The starting design was a 113-residue nanobody directed at an SRPBCC family protein from Runella. All structures were predicted, and each outcome came from comparing computed interfaces rather than from measurement.

Target sequence: MNSNLLTLKTSIIIEAPAAEVWDALTNPEMVKKYFFGSQMITTWKEGESIRFTGEWEGQTYEDKGTVLSFKPAHYLAYSYWSSMGGTPDLPENYAQIEYYVEPLENGTQVSVTQDSIKDETAQHHSENLWQLVLGEMKKLLEK

Starting nanobody: QVQLVESGGGLVQPGRSLRLSCAASGYSLDYGGMAWYRQAPGKQRELVASILGGDSTNYADSVKGRFTISRDNGKNTVYLQMNSLKPEDTAVYYCNVRGIDYWGQGTQVTVSS

The predicted pose of the binder on its target:
């Protein structure tokens, strides 16, 4: 189908226990604190919806998808489309987002992957946004 | 990492037009929105206009009908067309995006006889 699309992977090390990192990824109260004030709405049940809603500069947004996998304290994945972007809400415009949580001796490594990236400019943009978000999560958890 | 450079300001007479540009690097306009702000002397920075990736726009009441925000994703640039300028539009104009906690130098617009 989309044979020439790119994938990104980026990671951060957070000096906090894996359980706290997992809570930050899955708990809507925590997500709101580090993810641009977004309201995450999900049951984390595979096959059910996940949505992120909010407002930016006088305009509301809704990002949405479906939970694809949920393995507590280790891994989660969901499909994802953003109303902030320039594509219509069609199946071919969804990406797969994955989070990997790996305990280390002195913290936790969080890795994020995203597929269905159209070109290198979009890849750099997405990497920058992920690093901003992961950096805010790090600040929140290491305080 | 994200750099936003404003340009196109100047001194103009009331009733005239200016077009501001915001060139972006490290950020893709295809996947996110951008906004213009302004700060007059002694006032807080205020939102002027915003545009999302799907071209949905929002304007401050004080500029509706006179200003138009637009973008050229091929140049990774957002524009603010300012028509029918008034002395009250005098300010430093800035652009920014969601998630960025710093501001560039901006571009000065002065509307005076």
């Amino acid at each position: 189908m989309n044979s020439n699309l790119l994938t990104l992977k980026t990671s951060i090390i957070i000096e906090a226990p894996a359980a706290e990192v997992w809570d930050a990824l899955t708990n809507p109260e925590m997500v709101k604190k580090y993810f641009f004030g977004s309201q995450m709405i999900t049951t984390w049940k595979e096959g059910e919806s996940i949505r992120f809603t909010g407002e930016w500069e006088g305009q509301t947004y809704e990002d949405k998808g479906t939970v694809l996998s949920f393995k507590p304290a280790h891994y989660l994945a969901y499909s994802y489309w953003s109303s902030m972007g320039g594509t219509p809400d069609l199946p071919e415009n969804y990406a797969q987002i994955e989070y990997y949580v790996e305990p280390l001796e002195n913290g936790t490594q969080v890795s994020v992957t995203q597929d269905s990236i159209k070109d290198e400019t979009a890849q750099h943009h997405s990497e920058n946004l992920w690093q901003l978000v992961l950096g805010e999560m790090k600040k929140l958890l290491e305080k | 990492q994200v750099q936003l450079v404003e340009s196109g300001g100047g001194l103009v007479q009331p009733g005239r037009s200016l077009r501001l540009s915001c060139a972006a690097s490290g950020y893709s306009l295809d996947y996110g929105g951008m906004a213009w702000y302004r700060q007059a002397p002694g006032k807080q920075r205020e939102l002027v206009a915003s545009i999302l990736g799907g071209d949905s726009t929002n304007y401050a009441d004080s500029v509706k009908g006179r200003f138009t925000i637009s973008r050229d994703n091929g140049k990774n640039t957002v524009y603010l067309q300012m028509n029918s300028l008034k002395p009250e539009d005098t300010a430093v104009y800035y652009c920014n995006v969601r998630g960025i906690d710093y501001w560039g130098q901006g571009t000065q617009v002065t509307v005076s006889s």

Residues are numbered sequentially along each chain, not by an antibody scheme. The binder's CDR1 lay against a target helix at Ala122 and His125. Binder Asp30, Gly53 and Gly54 made backbone hydrogen bonds to the target loop from Met84 to Gly86. CDR2 and nearby framework residues held the target stretch from Trp56 to Gln59, while Arg98 in CDR3 met the target's aromatic Phe36, Trp56 and Tyr61.

## Mutant 1: Gly32Asp and Arg98Leu

Compared with the starting design, Gly32Asp with Arg98Leu was predicted to bind far worse. The nanobody could no longer be placed reliably on the target. Binder Gly32 had only grazed target Met84, whereas Arg98 had lain against the aromatic cluster and hydrogen-bonded to target Tyr61. A leucine side chain cannot make that bond, and aspartate may have crowded the methionine, so either mutation could have been responsible.

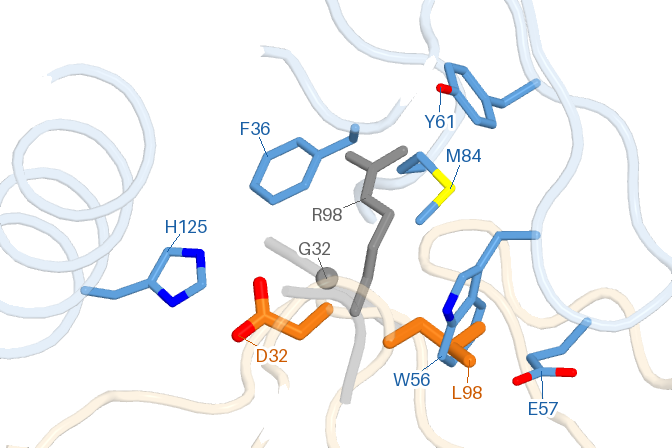
Arg98Leu and Gly32Asp are overlaid on the earlier pose near target Phe36, Trp56, Tyr61 and Met84, with old side chains gray, new ones orange and target residues blue. Throughout, dashed lines are the polar contacts of just the one model drawn; some don't hold up in repeat predictions, and the text doesn't count them.

## Mutant 2: Tyr27Phe and Asp30Ser

The Tyr27Phe and Asp30Ser mutant was modelled as binding less tightly than the starting design. Binder Tyr27 had rested on target His125, but phenylalanine only brushed that residue and target Thr121. Ser30 kept the binder's backbone bond to target Gly86. Looser packing on the helix or the missing negative charge may explain the decline.

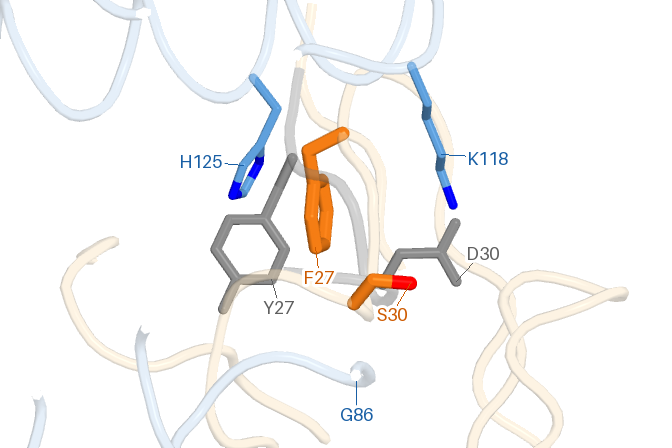
Asp30Ser and Tyr27Phe are shown with target Gly86, Lys118 and His125.

## Mutant 3: Gly33Tyr and Ile51Thr

Gly33Tyr with Ile51Thr seemed to hurt predicted binding severely. Binder Gly33 had made glancing contact with target Trp56 and Met84, and binder Ile51 with target Trp56 and Gln59. The mutant gave no dependable pose, which those faint contacts did not explain. Tyrosine may have lacked room, or threonine may have weakened the core beneath CDR2.

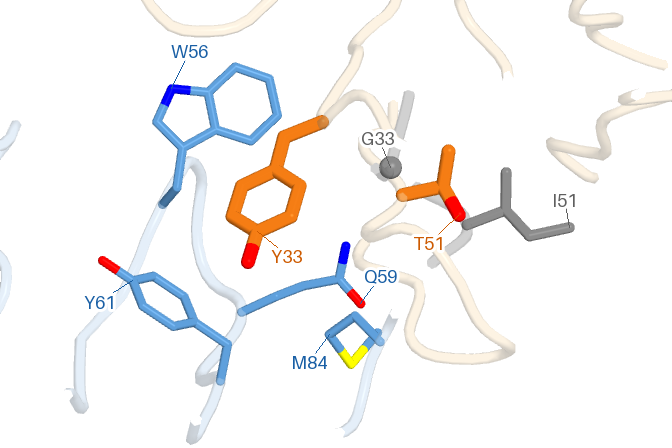
Gly33Tyr and Ile51Thr appear beside target Trp56, Gln59, Tyr61 and Met84.

## Mutant 4: Gly54Asn

For the Gly54Asn mutant, predicted affinity rose relative to the starting design. This CDR2 position kept its backbone bond to target Gly85, and the new side chain added a hydrogen bond to the backbone of target Ser83. A short amide suits the exposed peptide groups of a loop, which probably accounted for the gain from this single mutation. The mutant became the current lead.

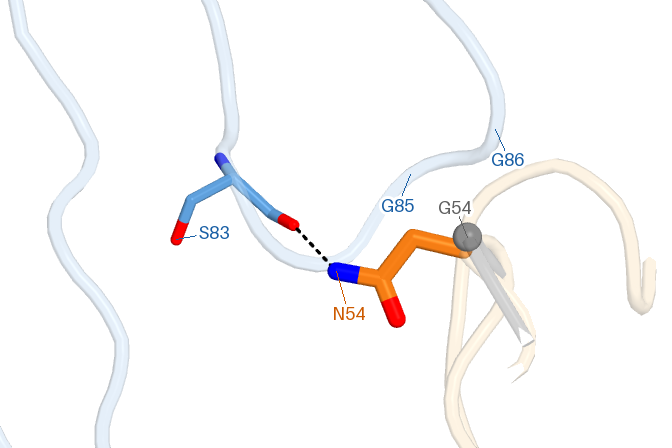
Gly54Asn is shown against target Ser83, Gly85 and Gly86.

## Mutant 5: Gly26Trp, Met34Ile and Arg98Trp

Introduced into the current lead, Gly26Trp, Met34Ile and Arg98Trp produced a loss in computed binding. Binder position 26 exchanged a backbone bond to target Asn128 for packing against target His124, and position 34 stayed at the fringe of target Trp56. Binder Trp98 still met target Phe36, Trp56 and Met84, but lost both its packing and its hydrogen bond with target Tyr61. That loss was a plausible cause, although it was not isolated.

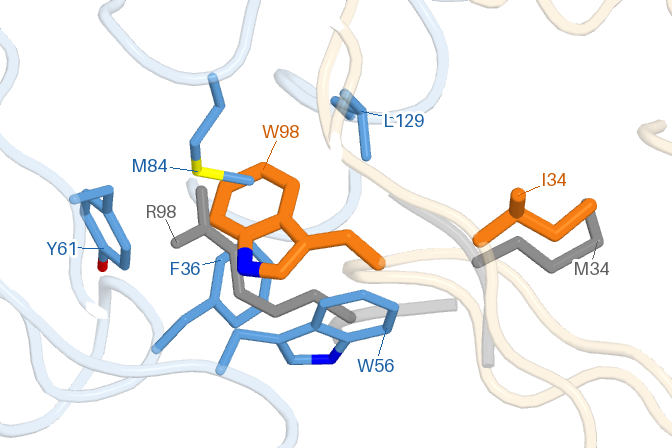
Arg98Trp and Met34Ile are drawn with target Phe36, Trp56, Tyr61 and Met84.

## Mutant 6: Tyr27Trp and Tyr31Gln

As a result of Tyr27Trp and Tyr31Gln, predicted affinity was gained. In CDR1, Trp27 lay against target His125 as tyrosine had, while Gln31 stayed on target Ala122 and His125 but no longer leaned on target Lys118. These contacts did not clearly explain the gain. The broader indole may have covered the histidine better, or flexible glutamine may have fitted the helix more easily. Both mutations joined Gly54Asn in the current lead.

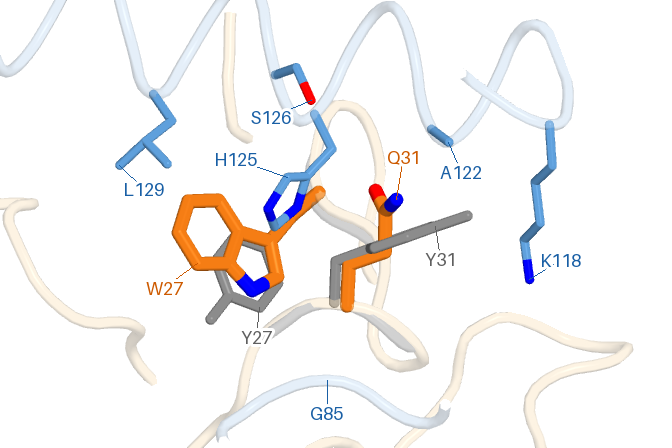
Tyr31Gln and Tyr27Trp appear with target Lys118, Ala122, His125 and Ser126.

## Mutant 7: Asp30Glu and Ser50Ile

Against the current lead, Asp30Glu with Ser50Ile came out far worse in predicted binding. Binder Asp30 had made a backbone bond to target Gly86 and a salt bridge to target Lys118, while binder Ser50 had hydrogen-bonded to target Glu57 and Gln59. The nanobody adopted a different pose, with its Glu30 lacking a steady partner and its Ile50 against target Leu68. Losing a small hydroxyl in a polar site, or lengthening the acidic side chain, may have undone the original fit.

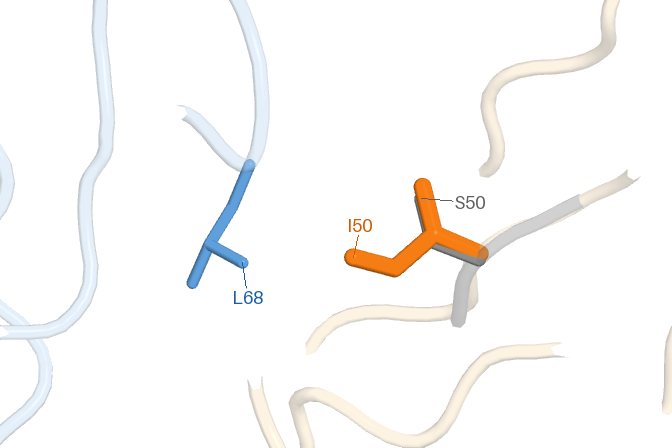
Ser50Ile is shown near target Leu68, with the old binder overlaid on the new pose.

## Mutant 8: Asp30Leu, Ser50Thr and Gly53His

The mutant carrying Asp30Leu, Ser50Thr and Gly53His was expected to bind much less tightly than the current lead. No trustworthy arrangement of the complex emerged. Leucine removed the charge that had paired with target Lys118, threonine added a methyl group near target Glu57 and Gln59, and histidine added bulk where the binder's backbone had bonded to target Met84. Any of these could have disrupted the interface.

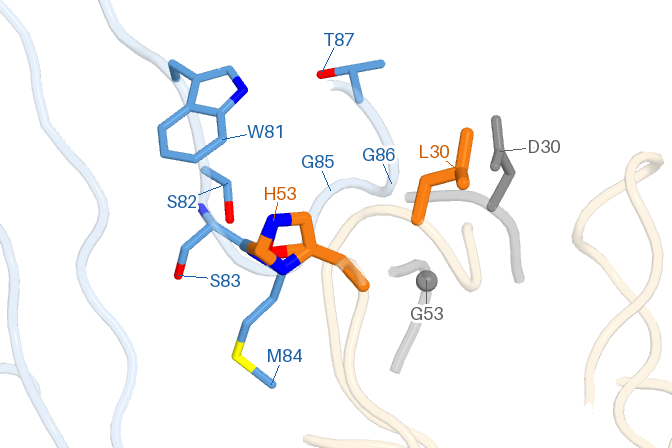
Gly53His and Asp30Leu are drawn along the target segment from Trp81 to Thr87.

## Mutant 9: Gly32Glu and Leu52Pro

Gly32Glu with Leu52Pro appeared to do great harm to modelled binding. Locally the contacts looked fuller: binder Glu32 pressed against target His125, Pro52 kept target Trp56 and Gln59, and both Pro52 and Asn54 of the binder reached target Met84. Elsewhere, binder Arg98 lost its bond to target Tyr61, binder Ile100 left target Leu132, and binder Gln1 lost its backbone bond to target Asn128. The mutations may have shifted the nanobody at the expense of CDR3.

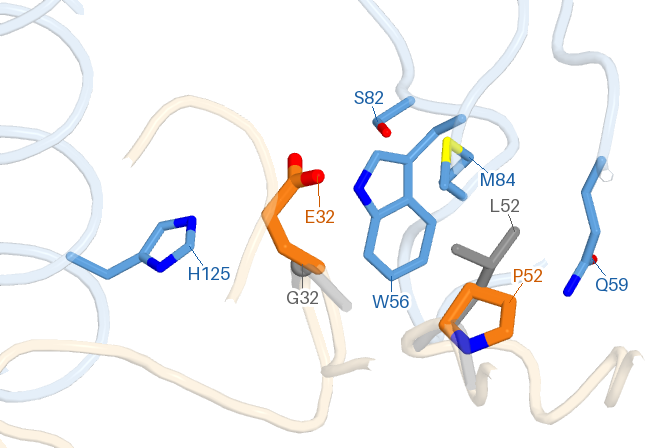
Leu52Pro and Gly32Glu appear with target Trp56, Gln59, Met84 and His125.

## Mutant 10: Ile51Leu, Gly53Trp and Arg98Lys

With Ile51Leu, Gly53Trp and Arg98Lys, computed affinity fell far below that of the current lead. The binding mode became uncertain. Binder Ile51 had only skimmed target Gln59, but tryptophan at position 53 may have blocked the backbone's approach to target Met84. Lysine kept the charge at position 98 without arginine's flat guanidinium group, which suits aromatic surfaces. The separate effects could not be distinguished.

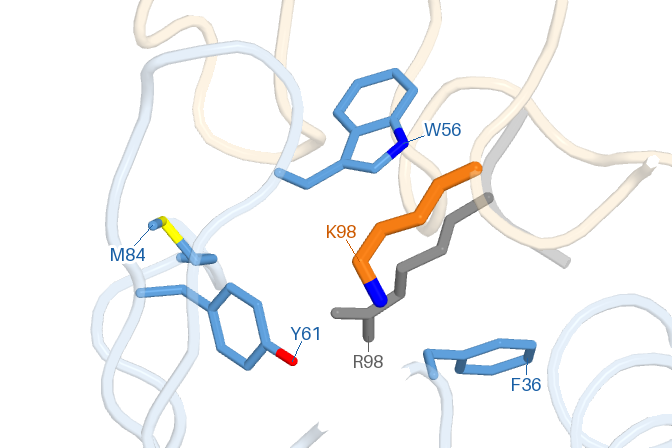
Arg98Lys is shown among target Phe36, Trp56, Tyr61 and Met84.

## Mutant 11: Ser28Arg, Gly53Ala and Arg98Leu

Placed in the current lead, Ser28Arg, Gly53Ala and Arg98Leu produced a large loss in predicted binding. Again the nanobody found no reliable position. Binder Ser28 had sat against target His125 and bonded to it through the backbone, so arginine may have been too large there. The other mutations altered the residues facing target Met84 and the aromatic cluster, leaving it unknown whether alanine alone would be tolerated at position 53.

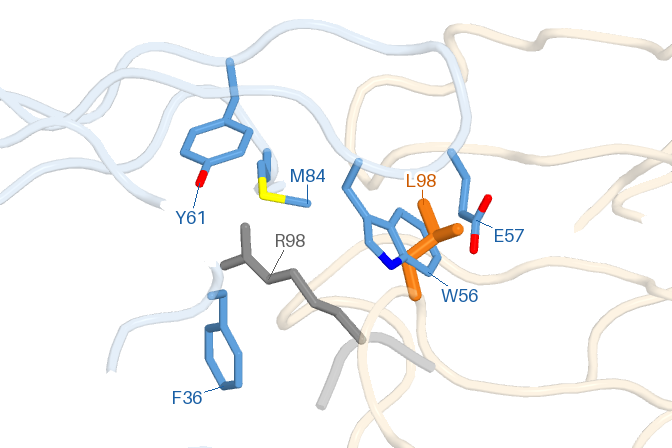
Arg98Leu is overlaid on the earlier pose beside target Phe36, Trp56, Tyr61 and Met84.

## Mutant 12: Trp27Phe, Leu52Ile and Ser56Tyr

Through Trp27Phe, Leu52Ile and Ser56Tyr, much predicted affinity was lost. Binder Phe27 again scarcely reached target His125, while Ile52 kept target Trp56 and Gln59 and added target Met84. Binder Tyr56 retained the backbone bond to target Gln59 but not serine's side-chain bond. The binder's Asn54 also lost its bond to target Ser83, and its Gln1 and Val2 left target Asn128. A weaker hold on both helix and loop probably contributed.

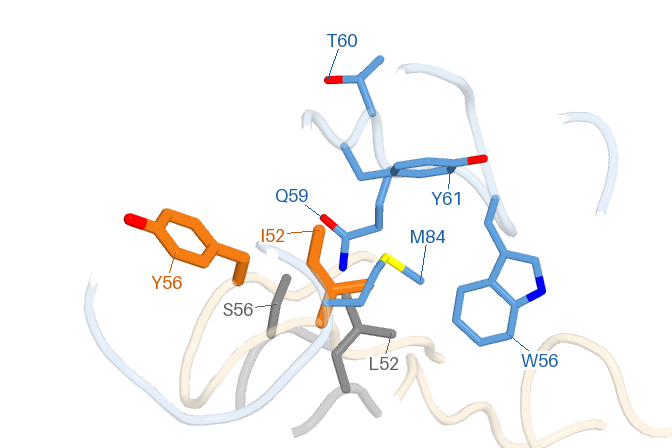
Leu52Ile and Ser56Tyr are drawn with target Trp56, Gln59, Tyr61 and Met84.

## Mutant 13: Gln31Tyr and Asn54Tyr

Set beside the current lead, Gln31Tyr with Asn54Tyr was computed to bind far worse. Binder Tyr54 rested on target Gly86 without the hydrogen bonds to target Ser83 and Gly85. Binder position 31 moved from target Ala122 and His125 to target Leu129, which binder Trp27 now also touched. Binder Thr57 gained a backbone bond to target Gln59, but binder Ser28 lost its bond to target His125, and the binder's N-terminus left target Asn128. Tyr31 had fitted the original site in earlier designs, which made Asn54Tyr the likelier source of this slippage.

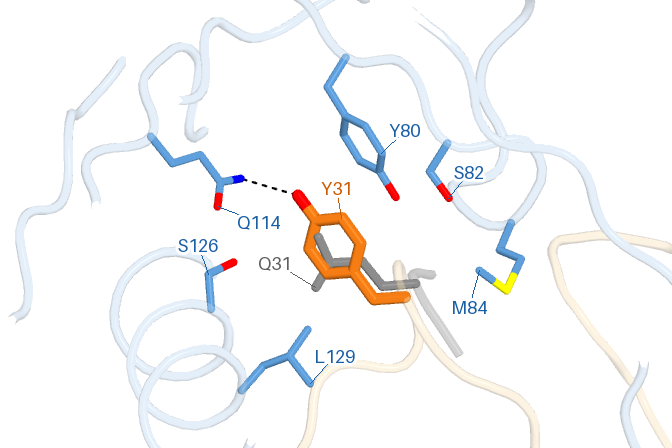
Gln31Tyr is shown near target Met84, Ser126 and Leu129, with the old binder overlaid on the new pose.

## Mutant 14: Gly26Leu, Met34Phe and Ser56Gly

The Gly26Leu, Met34Phe and Ser56Gly mutant was predicted to bind more tightly than the current lead. Binder Leu26 only brushed target Thr121, His124 and His125, and binder positions 1, 2 and 26 gave up their contacts with target Asn128. Binder Phe34 remained marginal to target Trp56, and binder Gly56 kept just the backbone bond to target Gln59.

The main additions lay elsewhere: binder Trp27 reached target Asn128, binder Gln31 hydrogen-bonded to target Ser126, and binder Thr57 made a backbone bond to target Gln59. The benefit may therefore have come from reseating the loops, though no single mutation could be credited. The result also suggested that losing serine's side-chain bond had not by itself caused the drop in mutant 12. All three mutations entered the current lead.

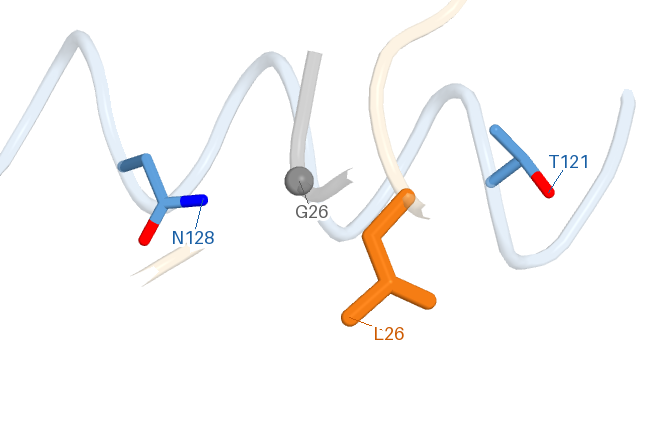
Gly26Leu appears with target Thr121 and Asn128.

## Mutant 15: Ile100Ser

Ile100Ser seemed to matter little for predicted binding. In CDR3, Ile100 had packed against target Leu132, which serine hardly reached, while binder Asn54 gained contact with target Met84. The hydrophobic contact was perhaps peripheral, or its loss was offset. The current lead kept isoleucine.

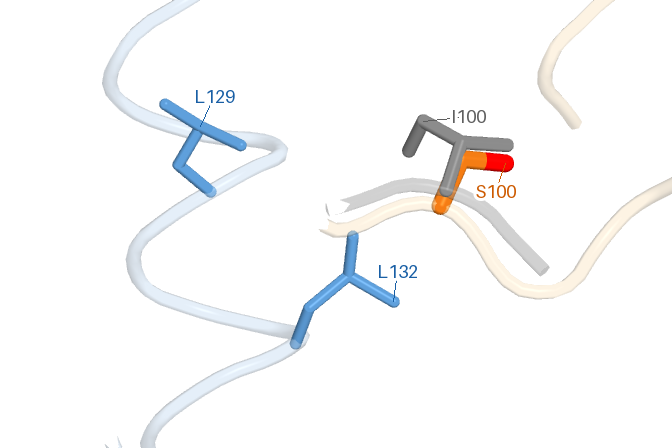
Ile100Ser is shown beside target Leu129 and Leu132.

## The final design and what the target wants

Mutant 14 was the best design overall, with predicted binding far better than at the start and a confidently modelled interface. It carried Gly26Leu, Tyr27Trp, Tyr31Gln, Met34Phe, Gly54Asn and Ser56Gly.

Final nanobody: QVQLVESGGGLVQPGRSLRLSCAASLWSLDQGGFAWYRQAPGKQRELVASILGNDGTNYADSVKGRFTISRDNGKNTVYLQMNSLKPEDTAVYYCNVRGIDYWGQGTQVTVSS

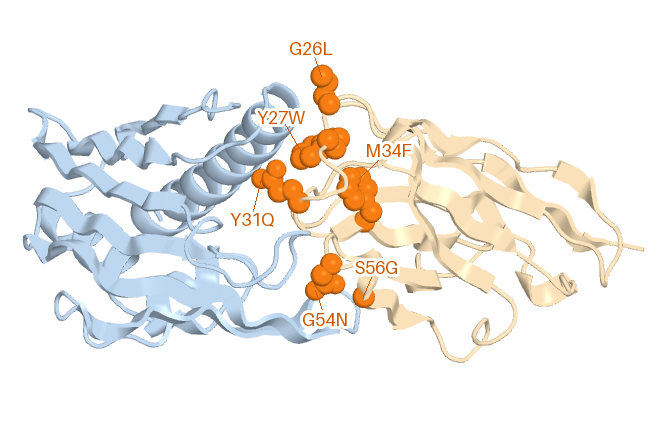
The final complex is shown with the target pale blue, the binder pale orange and the side chains that differ from the start as orange spheres.

Along the target helix, the predictions favored a broad aromatic at binder position 27 together with a flexible polar residue at 31: tryptophan on target His125 and Asn128, and glutamine bonding to target Ser126. At the target loop from Ser83 to Gly86, they favored close backbone pairing through binder Asp30, Gly53 and Asn54, with the aspartate also meeting target Lys118. The short amide at 54 was the only improvement isolated by a single mutation.

Against target Trp56 to Gln59, the favored designs kept a small hydroxyl at binder position 50 and leucine at 52, supported by binder Ala35, Tyr37, Leu47 and Asn58, which were never varied. They also kept binder Arg98, which both covered the aromatic cluster and hydrogen-bonded to target Tyr61. Binder positions 26, 34, 56 and 100 offered some room for change.

The predictions disfavored mutants that replaced binder Gly32, Gly33 or Gly53, altered Asp30, Ser50, Ile51, Leu52 or Arg98, or placed phenylalanine at 27, arginine at 28 or tyrosine at 54 or 56. All of these came in combinations, so each marks a risk whose individual cost remains unknown.